Binder design against a flavodoxin domain-containing protein from Caldicellulosiruptor

Target sequence: MKTLVVVYSLTGNSRKVGETLAGILGCDVVEIKENVKRKGIIWFFKSGYEALTKKIVPIEDINIDFSQFDRVLIVCPIWAGNLPSPVRSFLNKYLDKIKDIGFVFTLTSDEKVKVEKVFEKDFKRKAFDSISICAAKVRCNIFEDEIKKFADKIRV

Starting minibinder: DKRIELLQKFINMMKDVYERVEKAEENGLDGEEFLGVSAEELRKASEEIEEQLPEEDREIVRSVMNPD

Predicted structure:
């Protein structure tokens, strides 16, 4: 089983989760990168509207043959109840090369949001698994047991 | 329905900010002063909307205010 972790993170919380997951799985991490301003409340509003309206945005090319992996795991936050626009752009460009895909979402609360279902509807693909991790737990460094349990589940 | 009014108000705030930022970026401008939008006013209005929403709807506001 060859796995790749793909991370999108604005302020580092999702990156921390993705790096922890990849360390447990013993796999590589790649980050979705873009060249735009997104920090600051005004740009947070722009980002929220992009996600809500499902916009495709420019991202840096990722020079990886994704078909070499049996599974890709996307680790990202949730913006306005949707995929972040850079993650949507990644999927639009690379999903047809990905054999199997799963998600780890970071949330701002314990409320469960089924962004996986948004993915399935919009891209006509089913994820092999997904979980959500409360962003507050990530900031307090009390998320590792949850990630380890998920890693053990999907390894089998 | 008060819930729908609040959500639409928040969406309209996001749309207005999006359009202003897109226009400024088209012109090579990225300073807050070129946008005609106050970060403090946005934060205050967002908090007022969130407080009035049922719990199940508050995540849309929180995720915008804390996007990672």
């Amino acid at each position: 089983m060859k796995t790749l972790v793909v991370v999108y993170s604005l302020t580092g919380n999702s990156r921390k989760v993705g790096e922890t997951l990849a360390g447990i799985l013993g796999c590589d991490v790649v980050e979705i990168k873009e060249n735009v301003k997104r920090k600051g409340i005004i740009w947070f509003f722009k980002s929220g509207y992009e996600a809500l309206t499902k916009k495709i945005v420019p991202i840096e090319d990722i020079n990886i043959d994704f078909s070499q992996f049996d599974r890709v795991l996307i680790v990202c936050p949730i913006w306005a109840g949707n995929l972040p626009s850079p993650v949507r752009s990644f999927l639009n460009k690379y999903l047809d090369k990905i054999k199997d895909i799963g998600f780890v979402f970071t949330l701002t609360s314990d409320e469960k949001v089924k962004v996986e279902k948004v993915f399935e509807k919009d891209f006509k693909r089913k994820a092999f698994d997904s979980i959500s991790i409360c962003a507050a737990k990530v900031r307090c460094n009390i998320f590792e047991d949850e990630i380890k349990k998920f890693a053990d589940k999907i390894r089998v | 329905d008060k819930r729908i009014e609040l959500l639409q108000k928040f969406i309209n705030m996001m749309k207005d900010v999006y359009e202003r930022v897109e226009k400024a970026e088209e012109n090579g401008l990225d300073g807050e002063e070129f946008l005609g939008v106050s970060a403090e006013e946005l934060r205050k209005a967002s908090e007022e909307i969130e407080e009035q929403l049922p719990e199940e709807d508050r995540e849309i506001v929180r995720s915008v205010m804390n996007p990672d």

Every structure and effect described here comes from computational prediction, not from measurement.

1. The first mutant is L35M+L42W+S46V. In the parent, meaning the best design so far, Leu35 rests on target Ile42 and Trp43, Leu42 on target Ile42 and Phe45, and Ser46 only grazes that phenylalanine. The mutant scores far below the parent. Met35 keeps only target Ile42, while Trp42 and Val46 both settle on target Phe45, which binder Phe10 no longer reaches. The added bulk may crowd this patch.

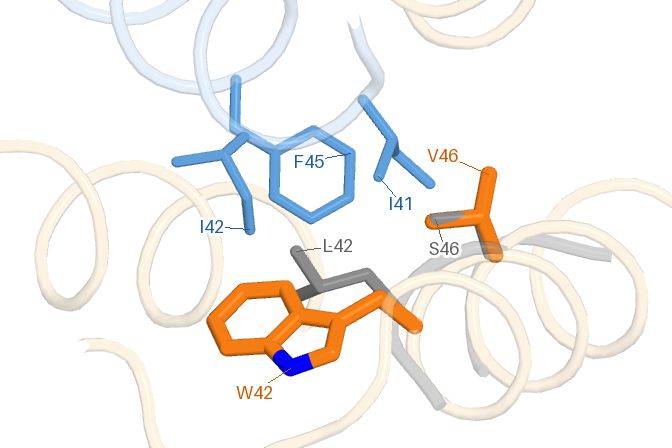
L42W and S46V beside target Ile41, Ile42 and Phe45, with old side chains in gray, new ones in orange and target residues in blue. The close-ups each come from a single predicted structure, whose polar contacts are dashed; the description keeps to bonds found in a majority of the models.

2. M14I alters a first-helix methionine that lies across target Phe45, Gly48 and Tyr49. This single swap is predicted to weaken binding greatly. Ile14 still meets both rings but misses the glycine, and binder Phe10 comes off target Phe45. Glycine leaves a hollow in a helix surface, and a long, flexible methionine probably fills it better than a shorter, branched isoleucine.

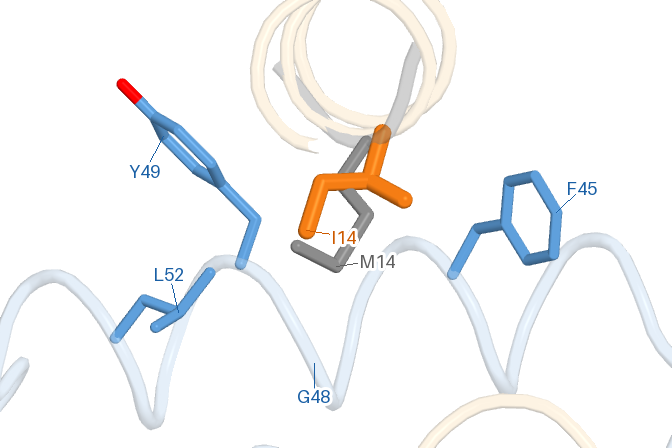
M14I with target Phe45, Gly48, Tyr49 and Leu52.

3. In M13Y+V37Y+N66T, the outgoing Met13 touches target Phe45, loop residue Val37 touches target Ile42, and Asn66 hardly reaches target Thr108. The mutant ranks lower. Tyr13 holds the phenylalanine contact, but Tyr37 finds no stable partner and Thr66 remains marginal. Less cover over target Ile42 is a plausible cost, though the swaps cannot be separated.

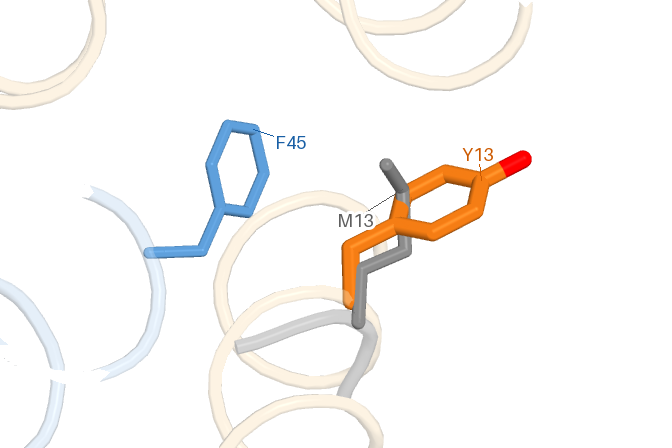
M13Y next to target Phe45.

4. M14Q+E22T+R62V replaces the methionine over target Gly48, the glutamate that pairs with target Lys46, and an arginine at the fringe of target Thr108 and Ser109. The modelled interaction gets much weaker, and the binder cannot be placed reliably. A polar amide at binder position 14 could be poorly suited to its greasy surroundings, and the salt-bridging charge is gone too.

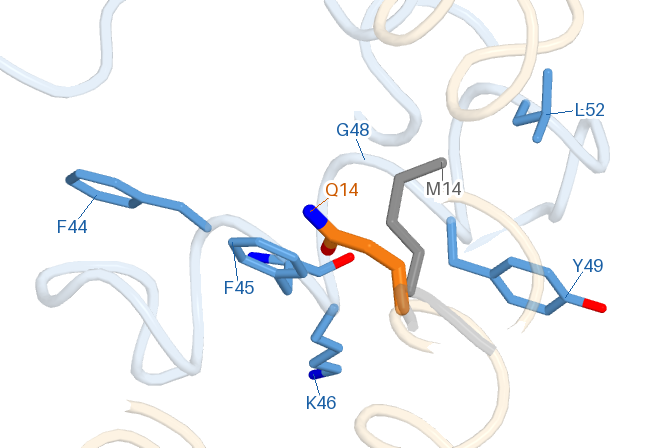
M14Q laid onto the parent's pose, near target Phe45, Gly48, Tyr49 and Leu52.

5. S63V concerns a third-helix serine that hydrogen-bonds to the backbone of target Ala80. The mutant ranks far lower than the parent. Val63 cannot make that bond and only brushes target Thr108. The missing hydroxyl need not be the whole explanation: a branched, nonpolar side chain may fit badly so close to the target's backbone, and it is not ideal in a helix.

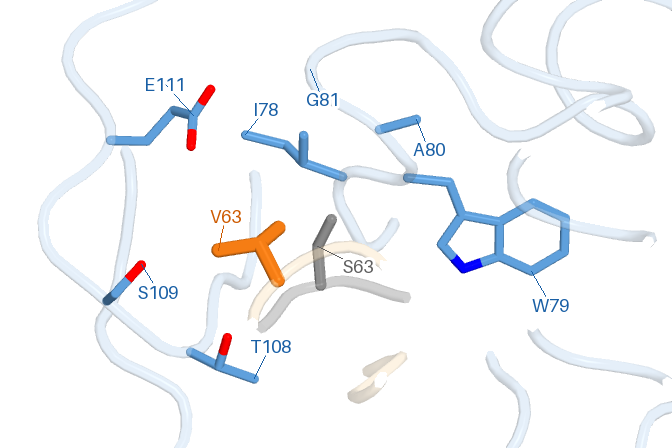
S63V among target Trp79, Ala80, Gly81 and Thr108.

6. R62S+P67D+D68T reworks the binder's C-terminal end. Arg62 is peripheral, Pro67 sits against target Leu10, Phe44 and Trp79, and Asp68 hydrogen-bonds along the target from Ser9 to Ser14. Binding is predicted to weaken. The tail rearranges, with Asp67 pairing with target Arg139, Thr68 moving against target Leu107, and Ser62 bonding to target Thr108. These new contacts apparently fail to repay the loss of the original ones, including the proline's nonpolar packing.

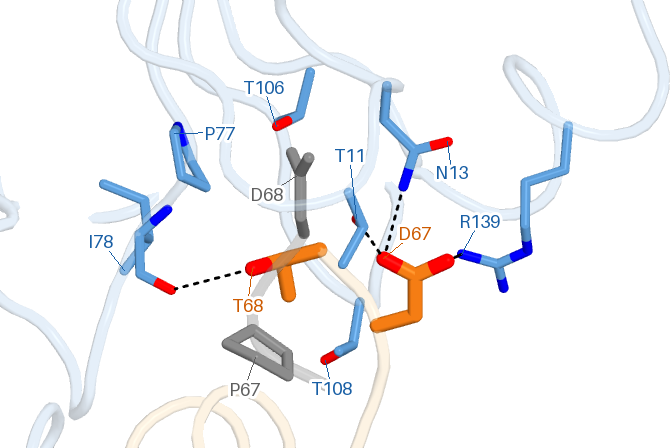
D68T and P67D with target Thr11, Asn13, Ile78, Thr106 and Arg139.

7. M65L exchanges a third-helix methionine that leans on target Ile41 and Phe45. It scores about level with the parent and is not kept. Leu65 touches the same two residues, which suggests that either aliphatic side chain will serve here. The salt bridge from binder Glu22 to target Lys46 drops out with no evident penalty.

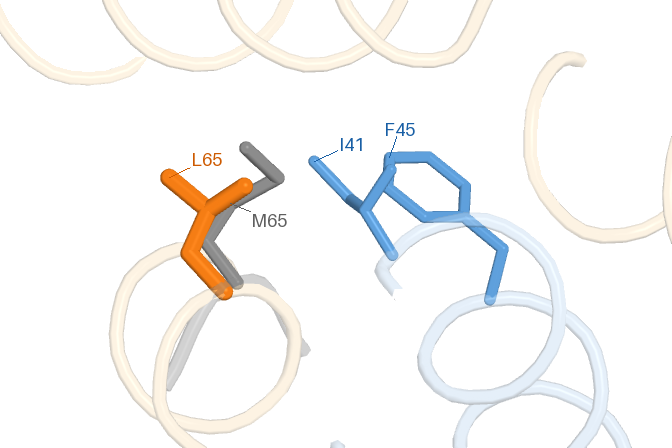
M65L against target Ile41 and Phe45.

8. Next comes Y18R+R43K+E59G. Tyr18 spans target Lys46, Tyr49, Glu50 and Lys55, Arg43 lies on target Ile41, and Glu59 hydrogen-bonds to target Thr108 and Ser109. The mutant scores far below the parent, with no dependable arrangement to inspect. An arginine near two target lysines could be repelled, and glycine could loosen the binder's third helix, but neither is tested alone.

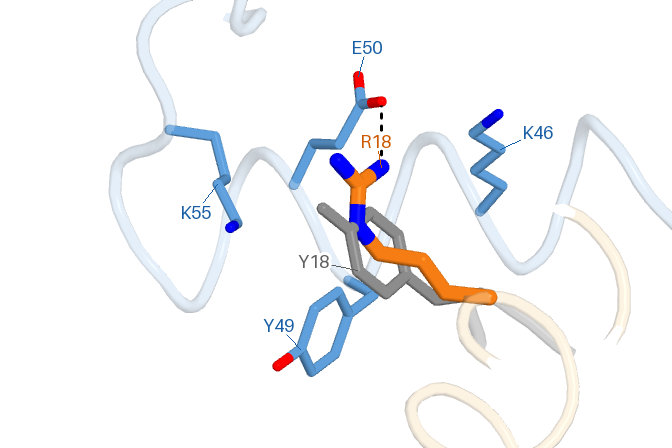
Y18R with target Lys46, Tyr49, Glu50 and Lys55.

9. M13K+K15Y+E59A takes Met13 from target Phe45, Lys15 from target Tyr49, and Glu59 from target Thr108 and Ser109. Predicted binding weakens sharply. The docking is too uncertain to yield new contacts. Placing a charge beside the target's phenylalanine is one possible cause among the three swaps.

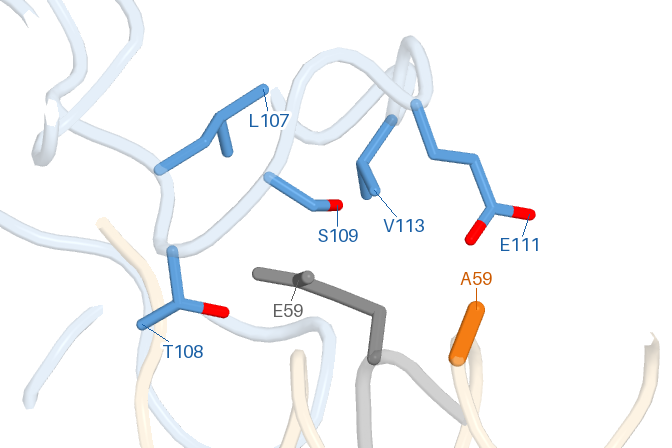
E59A superposed on the parent's pose, beside target Thr108, Ser109 and Glu111.

10. A39P+L42V+P67I changes two second-helix residues on target Ile42, plus the tail proline by target Leu10, Phe44 and Trp79. The mutant ranks much lower. Pro39 and Val42 keep their predecessors' partners, while Ile67 loses target Leu10 and the backbone hydrogen bond to target Trp79. The rigid Pro67 may help shape the tail, in line with mutant 6, although strain in the second helix could also contribute.

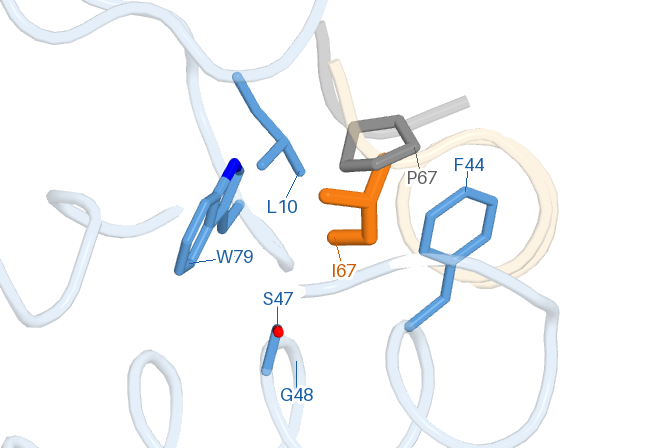
P67I near target Leu10, Phe44 and Trp79.

11. V17A+Y18W+D68S involves Val17, which contacts target Ile42 and Phe45, its neighbor Tyr18 on target Lys46 and Tyr49, and the terminal aspartate by target Thr11. The modelled interaction becomes far weaker, and no well-defined complex emerges. Shrinking one side chain while enlarging the next might spoil the fit of the binder's first helix, but the tail swap clouds that reading.

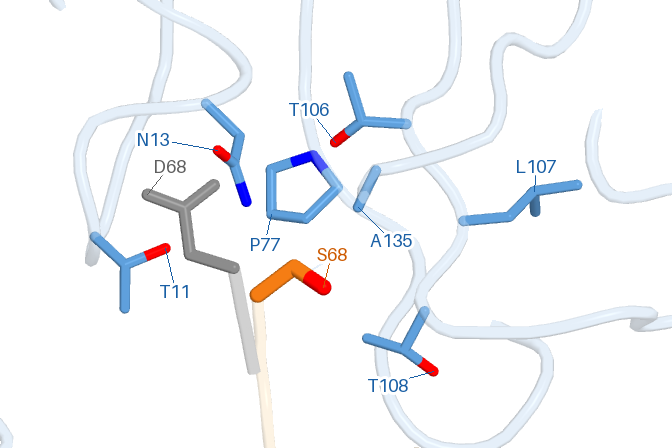
D68S with target Thr11, Asn13, Thr106 and Ala135.

12. Y18L+L35M+E59K replaces the tyrosine reaching from target Lys46 to Lys55, the leucine on target Ile42 and Trp43, and the glutamate bonded to target Thr108 and Ser109. The result scores below the parent. The binder shifts: Leu18 gains target Phe45 but gives up target Glu50 and Lys55, Met35 leaves target Trp43 for Ile41 and Phe45, and Lys59 has no lasting contact. The altered nonpolar shapes may draw the binder into a less favorable position.

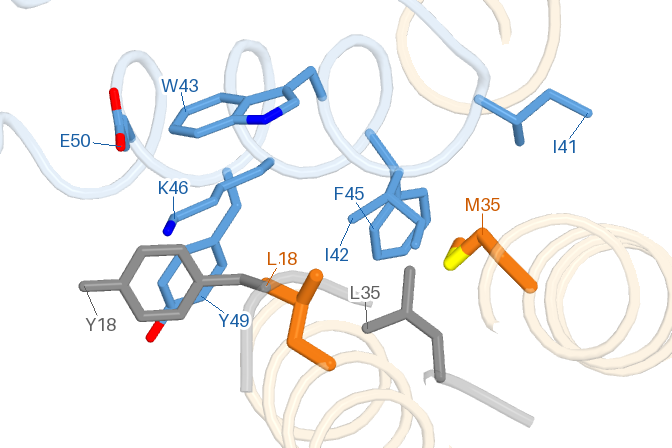
Y18L and L35M along target Ile41, Ile42, Trp43, Phe45, Lys46 and Tyr49.

13. With V17K+R62A+D68E, the affected residues are Val17 on target Ile42 and Phe45, Arg62 skimming target Thr108, and Asp68 by target Thr11. The combination is predicted to weaken binding severely and leaves the binder's position unresolved. Lysine seems the likeliest culprit, since burying a charge between hydrophobic side chains is costly, but it is not isolated here.

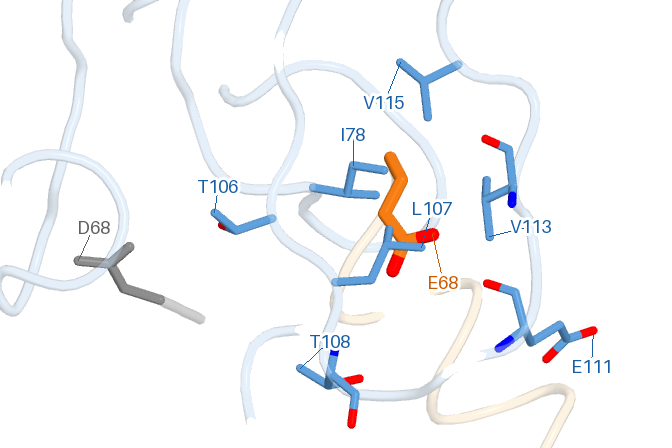
D68E overlaid on the parent's pose, with target Ile78, Thr106, Leu107 and Thr108.

14. I11S+K15Y+E32R swaps binder residues that rest on target Leu52, Tyr49 and Ile42, respectively. This mutant falls far below the parent in the ranking, and its placement is not trustworthy. Serine would offer the target's leucine little nonpolar surface. K15Y has now appeared in two poor mutants, though always with other swaps.

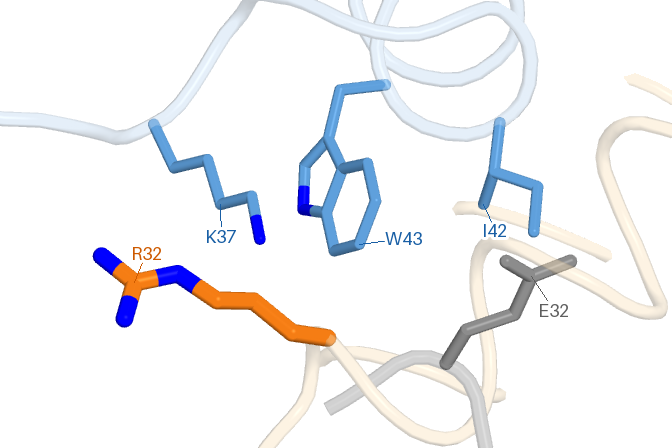
E32R mapped onto the parent's pose, near target Lys37, Ile42 and Trp43.

15. D68Q alone removes the side-chain charge from the binder's last residue, which bonds along target Ser9 to Ser14. Predicted binding is essentially unchanged, so the parent stays. Gln68 uses its backbone to hold target Thr11 and its side chain to bond with target Asn13 and Arg139. The terminus seems able to trade one polar network for another, so aspartate itself does not look essential.

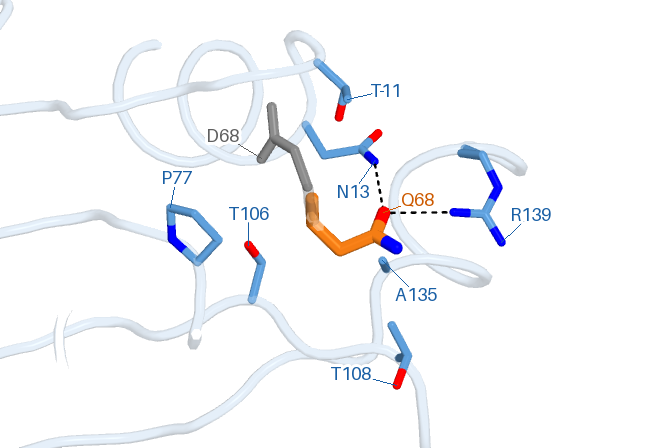
D68Q with target Thr11, Asn13, Thr108, Ala135 and Arg139.

16. In D30Y+E56F+E59P, three acidic residues go. Asp30 makes a backbone hydrogen bond to target Lys37, Glu56 has no regular partner, and Glu59 bonds to target Thr108 and Ser109. The mutant scores above the parent and replaces it, carrying all three swaps forward. Phe56 lies against target Lys112, Pro59 meets target Asp110 and Glu111, and Tyr30 makes no consistent contact. Binder Glu25 also gains a hydrogen bond to target Trp43. Less negative charge near an acidic target loop, along with new packing, may explain the gain, but no single swap can claim it.

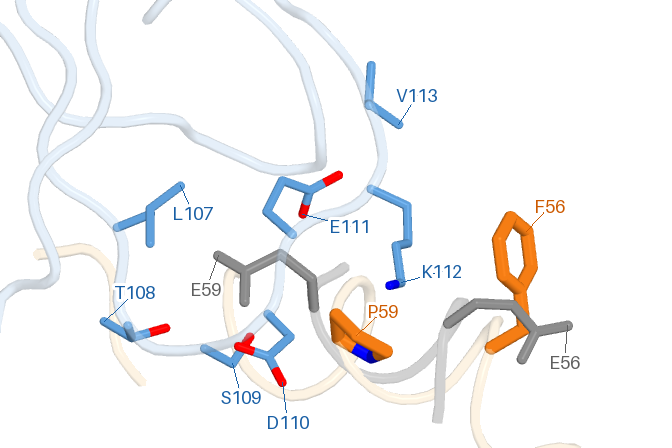
E59P and E56F beside target Thr108, Ser109, Asp110, Glu111 and Lys112.

17. E25Q+V37I+A39I is made on this new parent, where Glu25 bonds to target Trp43, Val37 touches target Ile42, and Ala39 sits just at the edge of target Ile41 and Ile42. The modelled interaction gets weaker. Gln25 loses the hydrogen bond, Ile37 keeps its partner, and Ile39 engages both target isoleucines. Meanwhile binder Leu35 leaves target Trp43 and binder Leu42 leaves target Ile42, so the larger side chains may simply displace their neighbors.

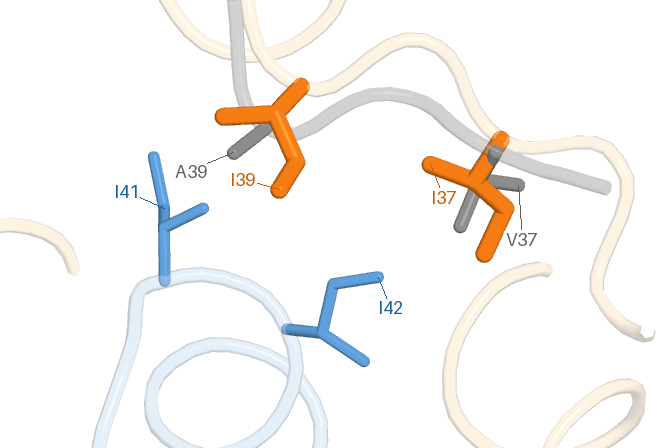
A39I and V37I against target Ile41 and Ile42.

18. A39S changes only that alanine, with its faint contact to target Ile41 and Ile42. The mutant ranks about the same as the parent and is not adopted. Ser39 is just as loosely engaged, and a distant salt bridge between binder Asp68 and target Arg139 disappears without apparent cost. A small residue seems sufficient at binder position 39, polar or not.

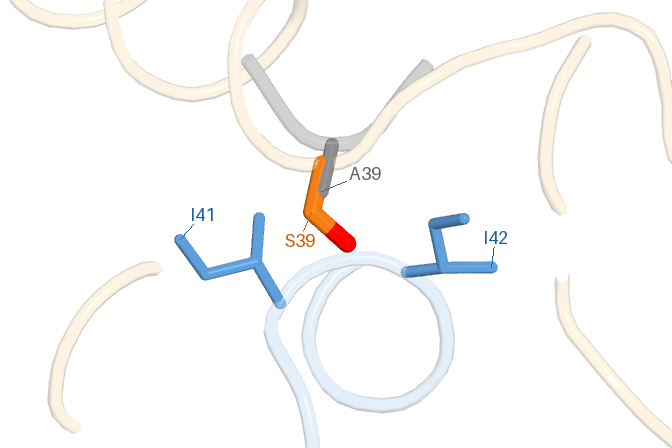
A39S beside target Ile41 and Ile42.

19. L35T puts a smaller, more polar residue in place of the loop leucine on target Ile42 and Trp43. The swap is predicted to strengthen binding and is kept. Thr35 retains only the tryptophan contact. Elsewhere binder Asp68 gains a hydrogen bond to target Thr106, while binder Met13 leaves target Phe45 and binder Ser63 loses its bond to target Ala80. These contacts do not readily explain the gain; threonine may just suit the loop's shape better.

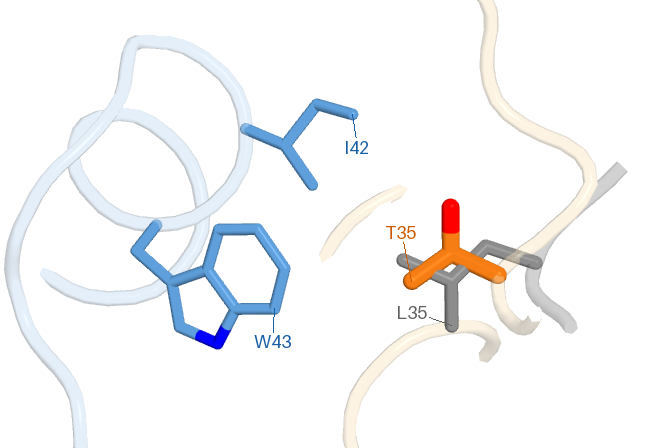
L35T with target Ile42 and Trp43.

The best design is mutant 19, which carries D30Y+L35T+E56F+E59P, ranks far higher than the start and has a confidently predicted interface. Its sequence is: DKRIELLQKFINMMKDVYERVEKAEENGLYGEEFTGVSAEELRKASEEIEEQLPEFDRPIVRSVMNPD

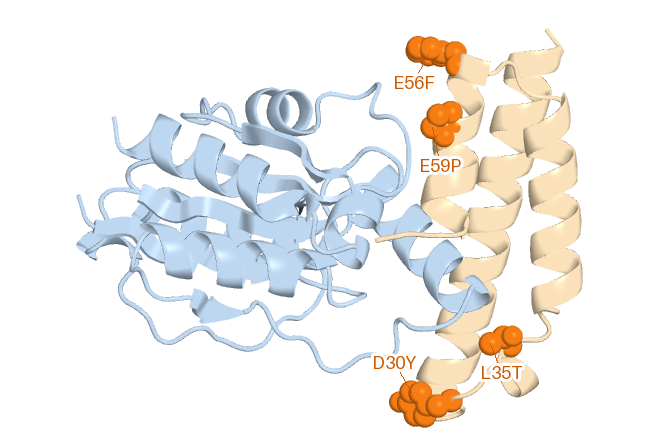
The whole final complex, with the target in pale blue, the binder in pale orange and side chains that differ from the start as orange spheres.

Taken together, the predictions favor a binder that closely covers the target helix running from Ile41 to Leu52. Binder Phe10, Met14, Val17, Leu42, Val64 and Met65 surround target Phe45, while binder Ile11 reaches target Leu52 and binder Tyr18 lies over target Lys46 and Tyr49. Binder position 14 strongly prefers flexible methionine to isoleucine, whereas position 65 accepts leucine. At the rim, acidic binder residues 22 and 25 complement target Lys46, threonine is preferred to leucine at binder position 35, and a small side chain suffices at 39.

Toward the binder's C-terminus, the predictions favor phenylalanine at 56 and proline at 59 over two glutamates, although these were tested only together with Tyr30, and of the three only Phe56 keeps a steady contact in the final model, with target Lys112. Binder position 63 does much better with serine than valine, even though its hydrogen bond appears dispensable. In the tail, Pro67 suits target Leu10 and Phe44, and either aspartate or glutamine at 68 can bond near target Thr11 and Asn13. The clearest things to avoid are the branched replacements at binder positions 14 and 63. On the weaker evidence of combined swaps, the predictions also disfavor positive charges at binder positions 13, 17 and 18, extra bulk at 37, 39 and 42, and loss of the tail proline.